# Editing a nanobody against a PadR family regulator

Our target was a PadR family transcriptional regulator from Bacillota. The site was mostly helical, with acidic side chains lying beside hydrophobic ones.

Here is the target: MDGHDARKPNAPCVQGRMAKFMEPCLLLLLRGQRSHGYELMERLGDLGFEGTSSDMATLYRTLRQLEDDGMVLSEWEEGSQGPKKRVYELTEDGLILLENWALVIKENRDRLARFLVKYEQ

And here is the starting binder, a 124-residue nanobody: DVQLVESGGGLVHPGGSLRLSCAASGRNLRLFVMGWFRQAPGKDREFVAAIIGSRGRTYYADSVQGRFTISRDNDKNSVYLQMNSLKPEDTAVYYCAASLTSEGYDDAEEYVYWGRGTQVTVSS

Here is the predicted structure of the unmutated complex.
Amino acid sequence: MDGHDARKPNAPCVQGRMAKFMEPCLLLLLRGQRSHGYELMERLGDLGFEGTSSDMATLYRTLRQLEDDGMVLSEWEEGSQGPKKRVYELTEDGLILLENWALVIKENRDRLARFLVKYEQ
Amino acid sequence: DVQLVESGGGLVHPGGSLRLSCAASGRNLRLFVMGWFRQAPGKDREFVAAIIGSRGRTYYADSVQGRFTISRDNDKNSVYLQMNSLKPEDTAVYYCAASLTSEGYDDAEEYVYWGRGTQVTVSS
Repeated sequence: MDGHDARKPNAPCVQGRMAKFMEPCLLLLLRGQRSHGYELMERLGDLGFEGTSSDMATLYRTLRQLEDDGMVLSEWEEGSQGPKKRVYELTEDGLILLENWALVIKENRDRLARFLVKYEQ
Repeated sequence: DVQLVESGGGLVHPGGSLRLSCAASGRNLRLFVMGWFRQAPGKDREFVAAIIGSRGRTYYADSVQGRFTISRDNDKNSVYLQMNSLKPEDTAVYYCAASLTSEGYDDAEEYVYWGRGTQVTVSS
């Protein structure tokens, strides 16, 4: 018997979709603060970002996609000593996207909390 | 609560056209990735089309490229799928879905909201 249903992303037994939270975490870290990619990688570790890819290639691919979609802007930092570094910042649409992520994450948290209440009865 | 409601399905002859609509309620979905998926009897659900972000970049499955067009109307909180040159192979239940991430726009598991589907039947 097929034990999975691809149409049920909200099934009570979620299989670790939480581990793909690099995008919302990057949006959160860029809220109100411009950052370089290497700084973002370090700060992701502080948020407990372990269950997803943590290599720099994945981070820069995610940032590039966000920039292509208009959620993030980047520019080369002027006047810096040594190699030029890209600085990233959140756009107004990026902030709205972050707010949408927060609402979806709250919905999932509430669903999981209802599961645990029932389990612990 | 976000709800997605598909409409516009029906029976059409080969070579015909249909326009599917997906009306969203409960939240403005302007910045969501909106996708169409379909599932024929006895087959896996498959990606059809997606429209991404505020810039409206579109993607299509190879099997529908050039025949189907996805579009969105942010004022009506709606997305559409114009289906031209329909073939019997296009017969399926069509689902509208929404995701927050453009990575994996063709992966049903990345979509967080789903409609109930609308039947499209292409036959003589």

Numbering runs sequentially along each chain, without an antibody scheme. Every structure and binding verdict here came from computation, with no experiment behind it. At each step, a script edited the best design so far, which we'll call the reference.

## 1. I52K

In terms of predicted binding, I52K was an improvement over the starting design. In the binder's CDR2, Ile52 had only grazed the target's Asp69, whereas lysine formed a salt bridge with it. A positive charge presumably suited that acidic neighbour better than a hydrocarbon did. This became the reference.

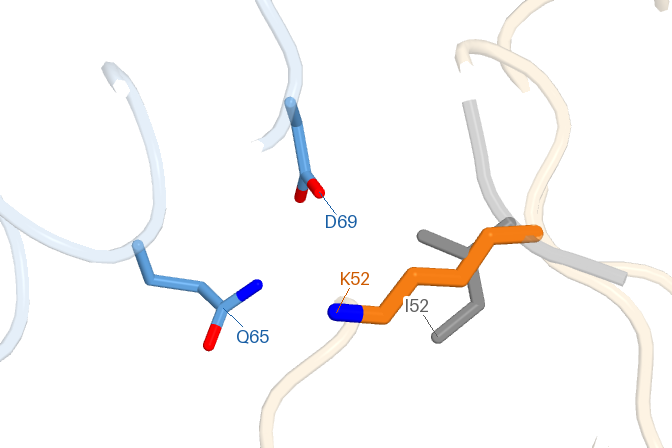
I52K beside target Gln65 and Asp69, with the old side chain gray, the new one orange and target residues blue. In every panel, a dashed line is a polar contact in that particular model; the text follows the consensus of the predictions, so the two can differ.

## 2. R57M

Introduced into this binder, R57M was a neutral change for modelled binding. Neither side chain at this CDR2 position kept a lasting contact with the target, so there was probably little to lose. The pose shifted and binder Ser102 gained a hydrogen bond to target Gln65, but the reference stayed.

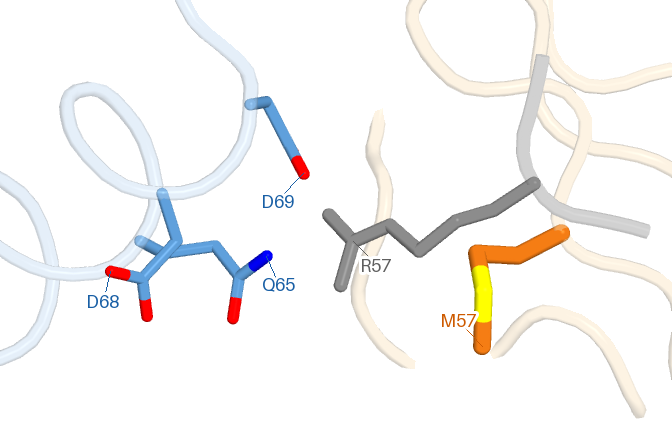
R57M with target Gln65, Asp68 and Asp69.

## 3. R30E+L31W

Think of R30E+L31W as a large downgrade to predicted binding. In CDR1, Arg30 had formed a salt bridge with target Asp93, while Leu31 rested against target Met71, Asp93, Ile96 and Leu97. The variant could not be placed reliably and was dropped. Glutamate may have repelled Asp93, or tryptophan may have been too bulky; this step couldn't separate them.

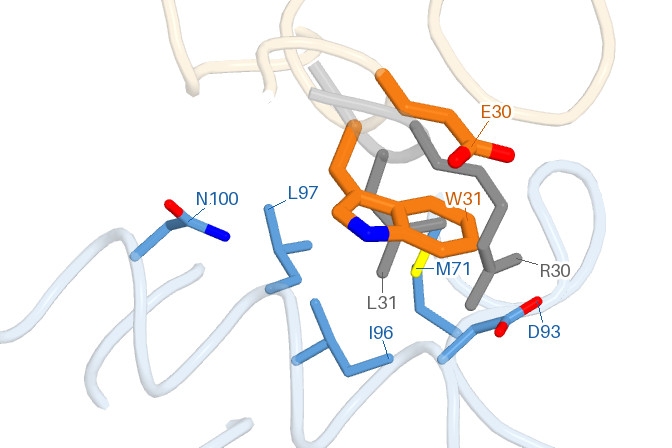
R30E+L31W with target Met71, Asp93, Ile96, Leu97 and Asn100.

## 4. R30K

For computed binding, R30K was a step backward from the reference. Lysine preserved the charge but lost the salt bridge to target Asp93 and found no stable partner. Arginine's longer reach and broader charged tip probably mattered, and Arg30 stayed.

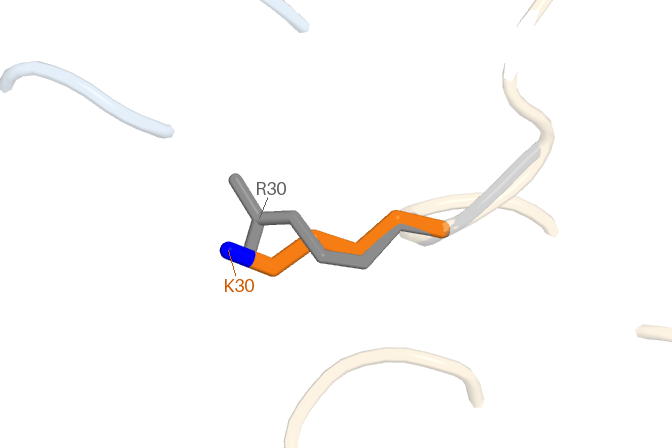
R30K, with the old binder laid onto the new pose and no target residue near enough to draw.

## 5. Y113V

In this binder, Y113V was a major setback for predicted binding. Tyr113, in CDR3, had lain against target Val104 and Glu107 and hydrogen-bonded to the latter. Valine has neither the reach nor the hydroxyl, which may explain why no trustworthy pose emerged. Tyrosine stayed.

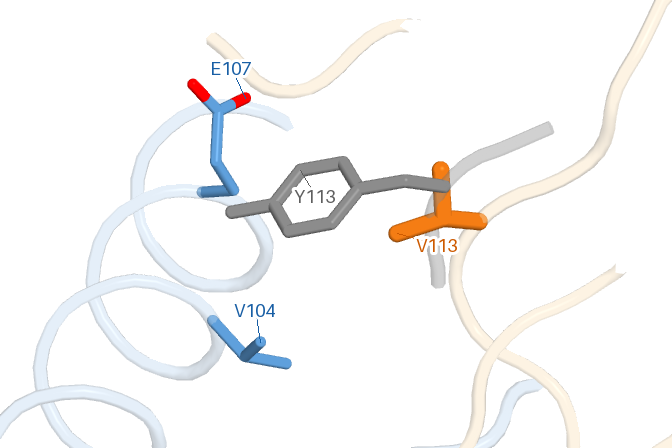
Y113V with target Val104 and Glu107.

## 6. L31I+S54G

Think of L31I+S54G as an upgrade to modelled binding. Ile31 kept leucine's contacts and also reached target Asn100. In CDR2, Gly54 gave up serine's hydrogen bond to the backbone of target Asp69 and merely brushed the surface. Meanwhile, binder Arg55 gained a hydrogen bond to the backbone of target Glu67 and settled against Asp69, and binder Leu100 met target Leu97.

Isoleucine's shape or glycine's flexibility could have helped, but neither was tested alone. Both entered the reference.

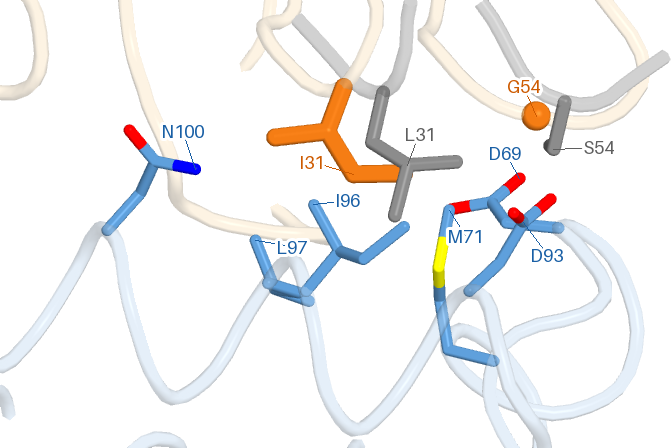
L31I+S54G with target Asp69, Met71, Asp93, Ile96, Leu97 and Asn100.

## 7. E109D+Y113R

In terms of predicted binding, E109D+Y113R fell far behind the reference. In CDR3, Glu109 had only skimmed target Arg7, and aspartate held no contact. Arg113 formed a salt bridge with target Glu107 but left Val104.

The pose moved, costing binder Arg27 its salt bridge to target Glu107, binder Lys52 its packing against target Asp69, and binder Ser102 its backbone hydrogen bond to target Glu23. The new charge pair apparently couldn't repay those losses, and neither edit was kept.

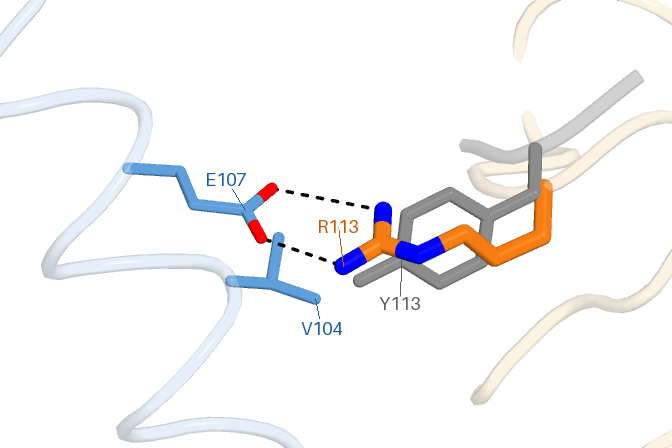
Y113R with target Val104 and Glu107.

## 8. I31A+V112F

Introduced together, I31A+V112F were a setback for computed binding. Ala31 still touched target Ile96 and Leu97 but lost Met71, Asp93 and Asn100. In CDR3, Phe112 kept valine's contact with target Val104 and added Trp101, while binder Glu103 stopped packing against target Arg61. Alanine may have underfilled its patch, though the pairing left blame uncertain. The reference stood.

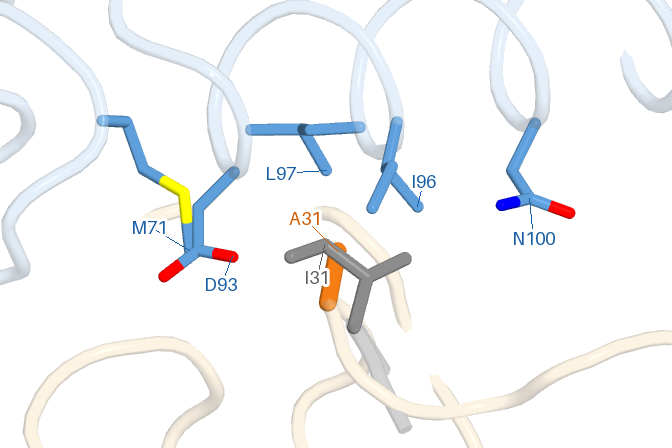
I31A with target Met71, Asp93, Ile96, Leu97 and Asn100.

## 9. R55H+Y113K

Think of R55H+Y113K as a steep downgrade to expected binding. In CDR2, His55 retained a hydrogen bond to the backbone of target Asp68 but lost those to Glu67 and Asp69. Lys113, like arginine earlier, traded tyrosine's packing for a salt bridge with target Glu107.

Binder Arg27 again lost its own bridge to that glutamate, suggesting that the positive charges competed. Binder Ser102 and Glu103 also lost contacts, and both edits were discarded.

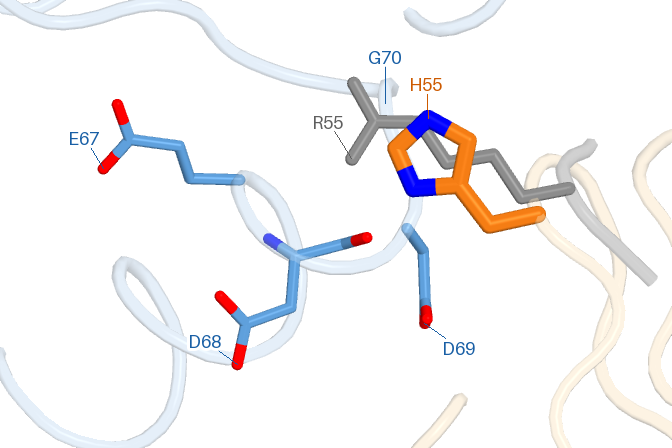
R55H with target Glu67, Asp68, Asp69 and Gly70.

## 10. I31L+L100F

For modelled binding, I31L+L100F was a long step backward from the reference. Leu100, in CDR3, had nestled among target Leu97, Asn100, Trp101 and Val104, and the variant had no dependable pose. Since leucine had been tolerated at binder position 31 before, crowding by Phe100 seemed the likelier cause, though it wasn't isolated. Neither edit went forward.

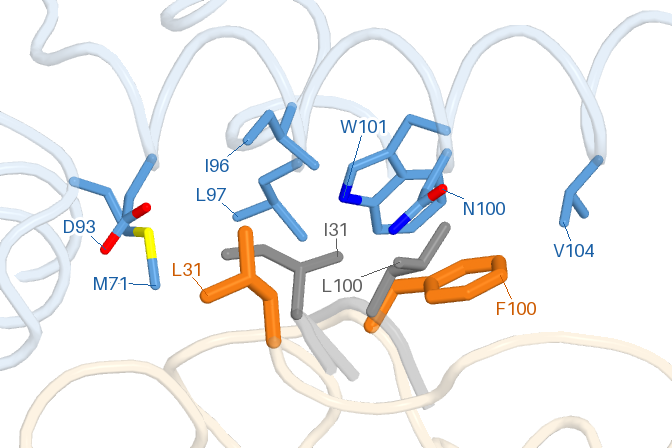
I31L+L100F with target residues including Leu97, Asn100, Trp101 and Val104.

## 11. Y111P+Y113F

Introduced into this binder, Y111P+Y113F was a severe setback for predicted binding. CDR3 position 111 had no regular target partner before or after, and Phe113 lost tyrosine's hold on target Val104 and Glu107. Binder Arg27, Arg55 and Glu103 lost contacts too. The missing hydroxyl could have been responsible, or proline could have bent the loop. Both tyrosines stayed.

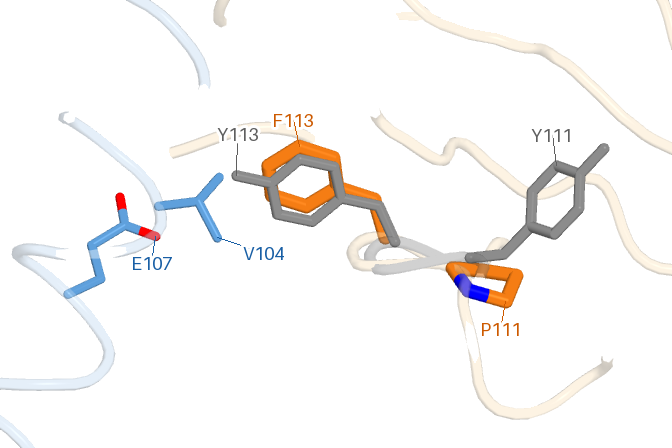
Y111P+Y113F with target Val104 and Glu107.

## 12. I31Y+V112R

Think of I31Y+V112R as a large downgrade to computed binding. Ile31 had fitted the patch around target Ile96, and Val112 had leaned on target Val104. With no credible pose, we could only suspect that tyrosine was too large or that arginine brought charge to a hydrophobic contact. The reference held.

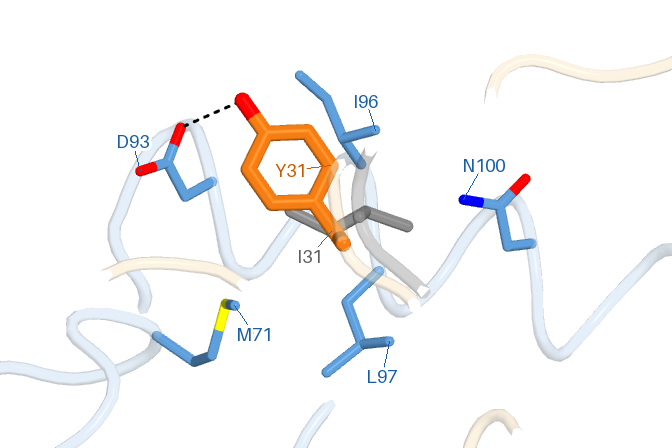
I31Y with target Met71, Asp93, Ile96, Leu97 and Asn100.

## 13. I31F

In terms of predicted binding, I31F landed far below the reference. Isoleucine's fit against target Met71, Asp93, Ile96, Leu97 and Asn100 gave way to an uncertain placement. Here the edit stood alone, and since phenylalanine is also hydrophobic, size or shape was the probable trouble. Ile31 stayed.

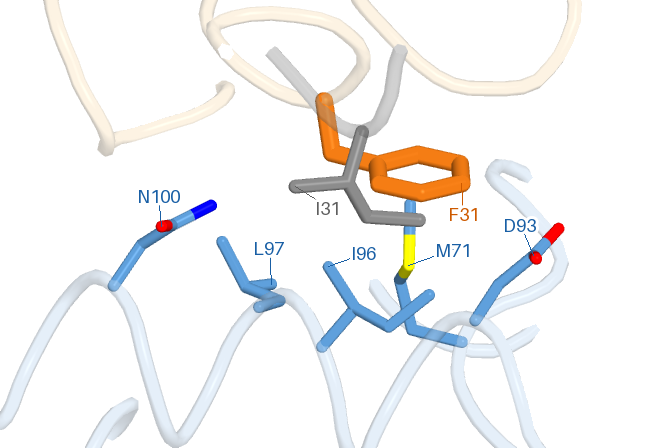
I31F with target Met71, Asp93, Ile96, Leu97 and Asn100.

## 14. I31F+R57H

In this binder, I31F+R57H was a major setback for modelled binding. Again no reliable complex emerged, and the pair was dropped. Binder Arg57 had held no lasting contact, and the previous step suggested that Phe31 was enough to explain the loss.

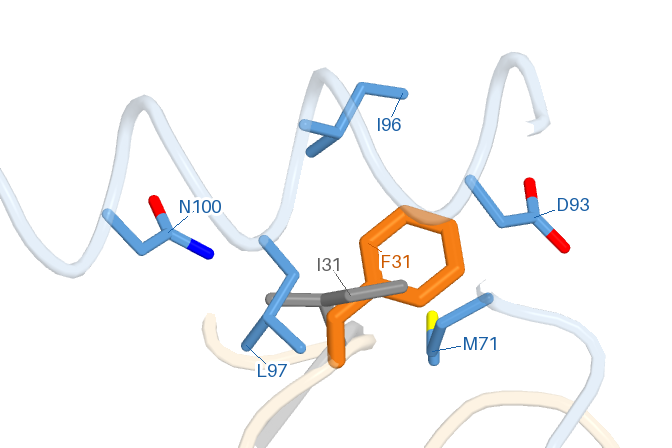
I31F with target Met71, Asp93, Ile96, Leu97 and Asn100.

## 15. E103H

Think of E103H as a neutral edit for predicted binding. In CDR3, Glu103 had lain against target Arg61 and Gln65, forming a salt bridge with the arginine. Histidine only grazed target Glu23 and Gln65. The contacts didn't explain why that cost so little. The reference kept glutamate.

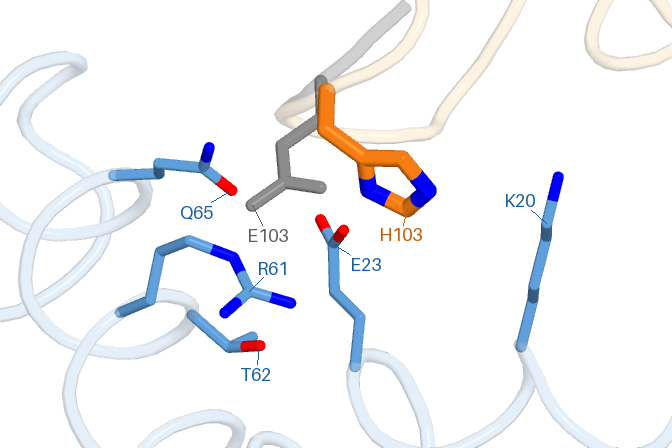
E103H with target Lys20, Glu23, Arg61, Thr62 and Gln65.

## 16. F32Y+G56D

In terms of computed binding, F32Y+G56D was an improvement over the reference. In CDR1, Tyr32 preserved the ring's contact with target Asn100 and added a hydrogen bond, while binder Arg27 lost its own bond to that residue.

In CDR2, Asp56 had no steady target partner, just like glycine, but neighbouring Arg57 gained a salt bridge with target Asp69. The hydroxyl, a rearranged loop or both may have helped. The pair was carried forward.

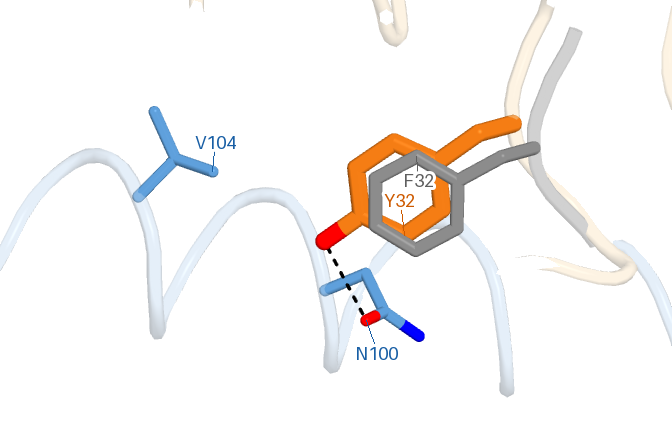
F32Y with target Asn100 and Val104.

## 17. I31F

Introduced into the updated reference, I31F was again a large setback for predicted binding. This time there was a shifted pose to inspect. Phe31 touched target Met71, Asp93 and Ile96 but lost Leu97 and Asn100, and binder Val112 came away from target Val104. The ring seemingly displaced the binder, and isoleucine stayed.

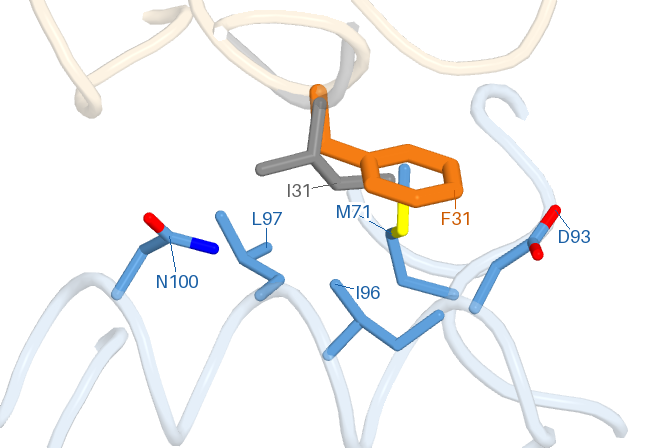
I31F with target Met71, Asp93, Ile96, Leu97 and Asn100.

## What this target wanted

The best design came from step 16 and carried L31I+F32Y+I52K+S54G+G56D. Its predicted binding was far better than the start's, with a confidently modelled interface.

Here is its sequence: DVQLVESGGGLVHPGGSLRLSCAASGRNLRIYVMGWFRQAPGKDREFVAAIKGGRDRTYYADSVQGRFTISRDNDKNSVYLQMNSLKPEDTAVYYCAASLTSEGYDDAEEYVYWGRGTQVTVSS

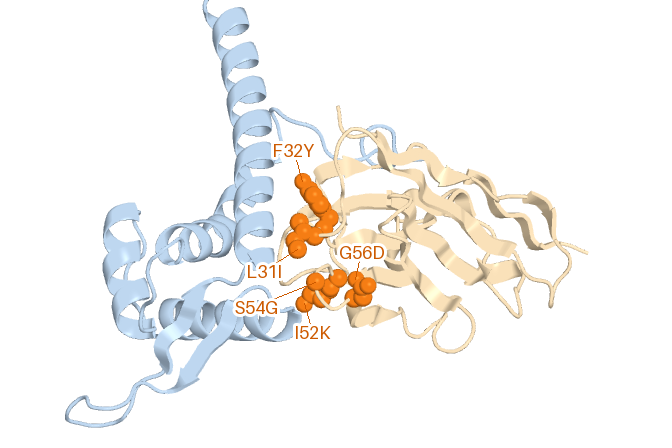
The final complex, with the target pale blue, the binder pale orange and side chains changed from the start as orange spheres.

So what did the predictions favor? On the target's hydrophobic stretch from Ile96 to Val104, they favored medium-sized aliphatic side chains: binder Ile31, Leu100 and Val112. Beside these, binder Tyr32 and Tyr113 combined ring packing with hydrogen bonds to target Asn100 and Glu107, respectively.

They also favored positive partners for the target's acids: binder Arg30 for Asp93, Lys52 for Asp69 and Arg27 for Glu107. Binder position 103 tolerated histidine, and position 57 tolerated methionine before its salt bridge appeared.

The clearest things to avoid in the binder were an aromatic ring at 31, lysine at 30 and valine at 113. Alanine at 31, phenylalanine at 100 and the other replacements at 112 and 113 also fared poorly, though they were tried only in pairs. In these models, the side chains that carried the interface needed a suitable shape as well as suitable chemistry.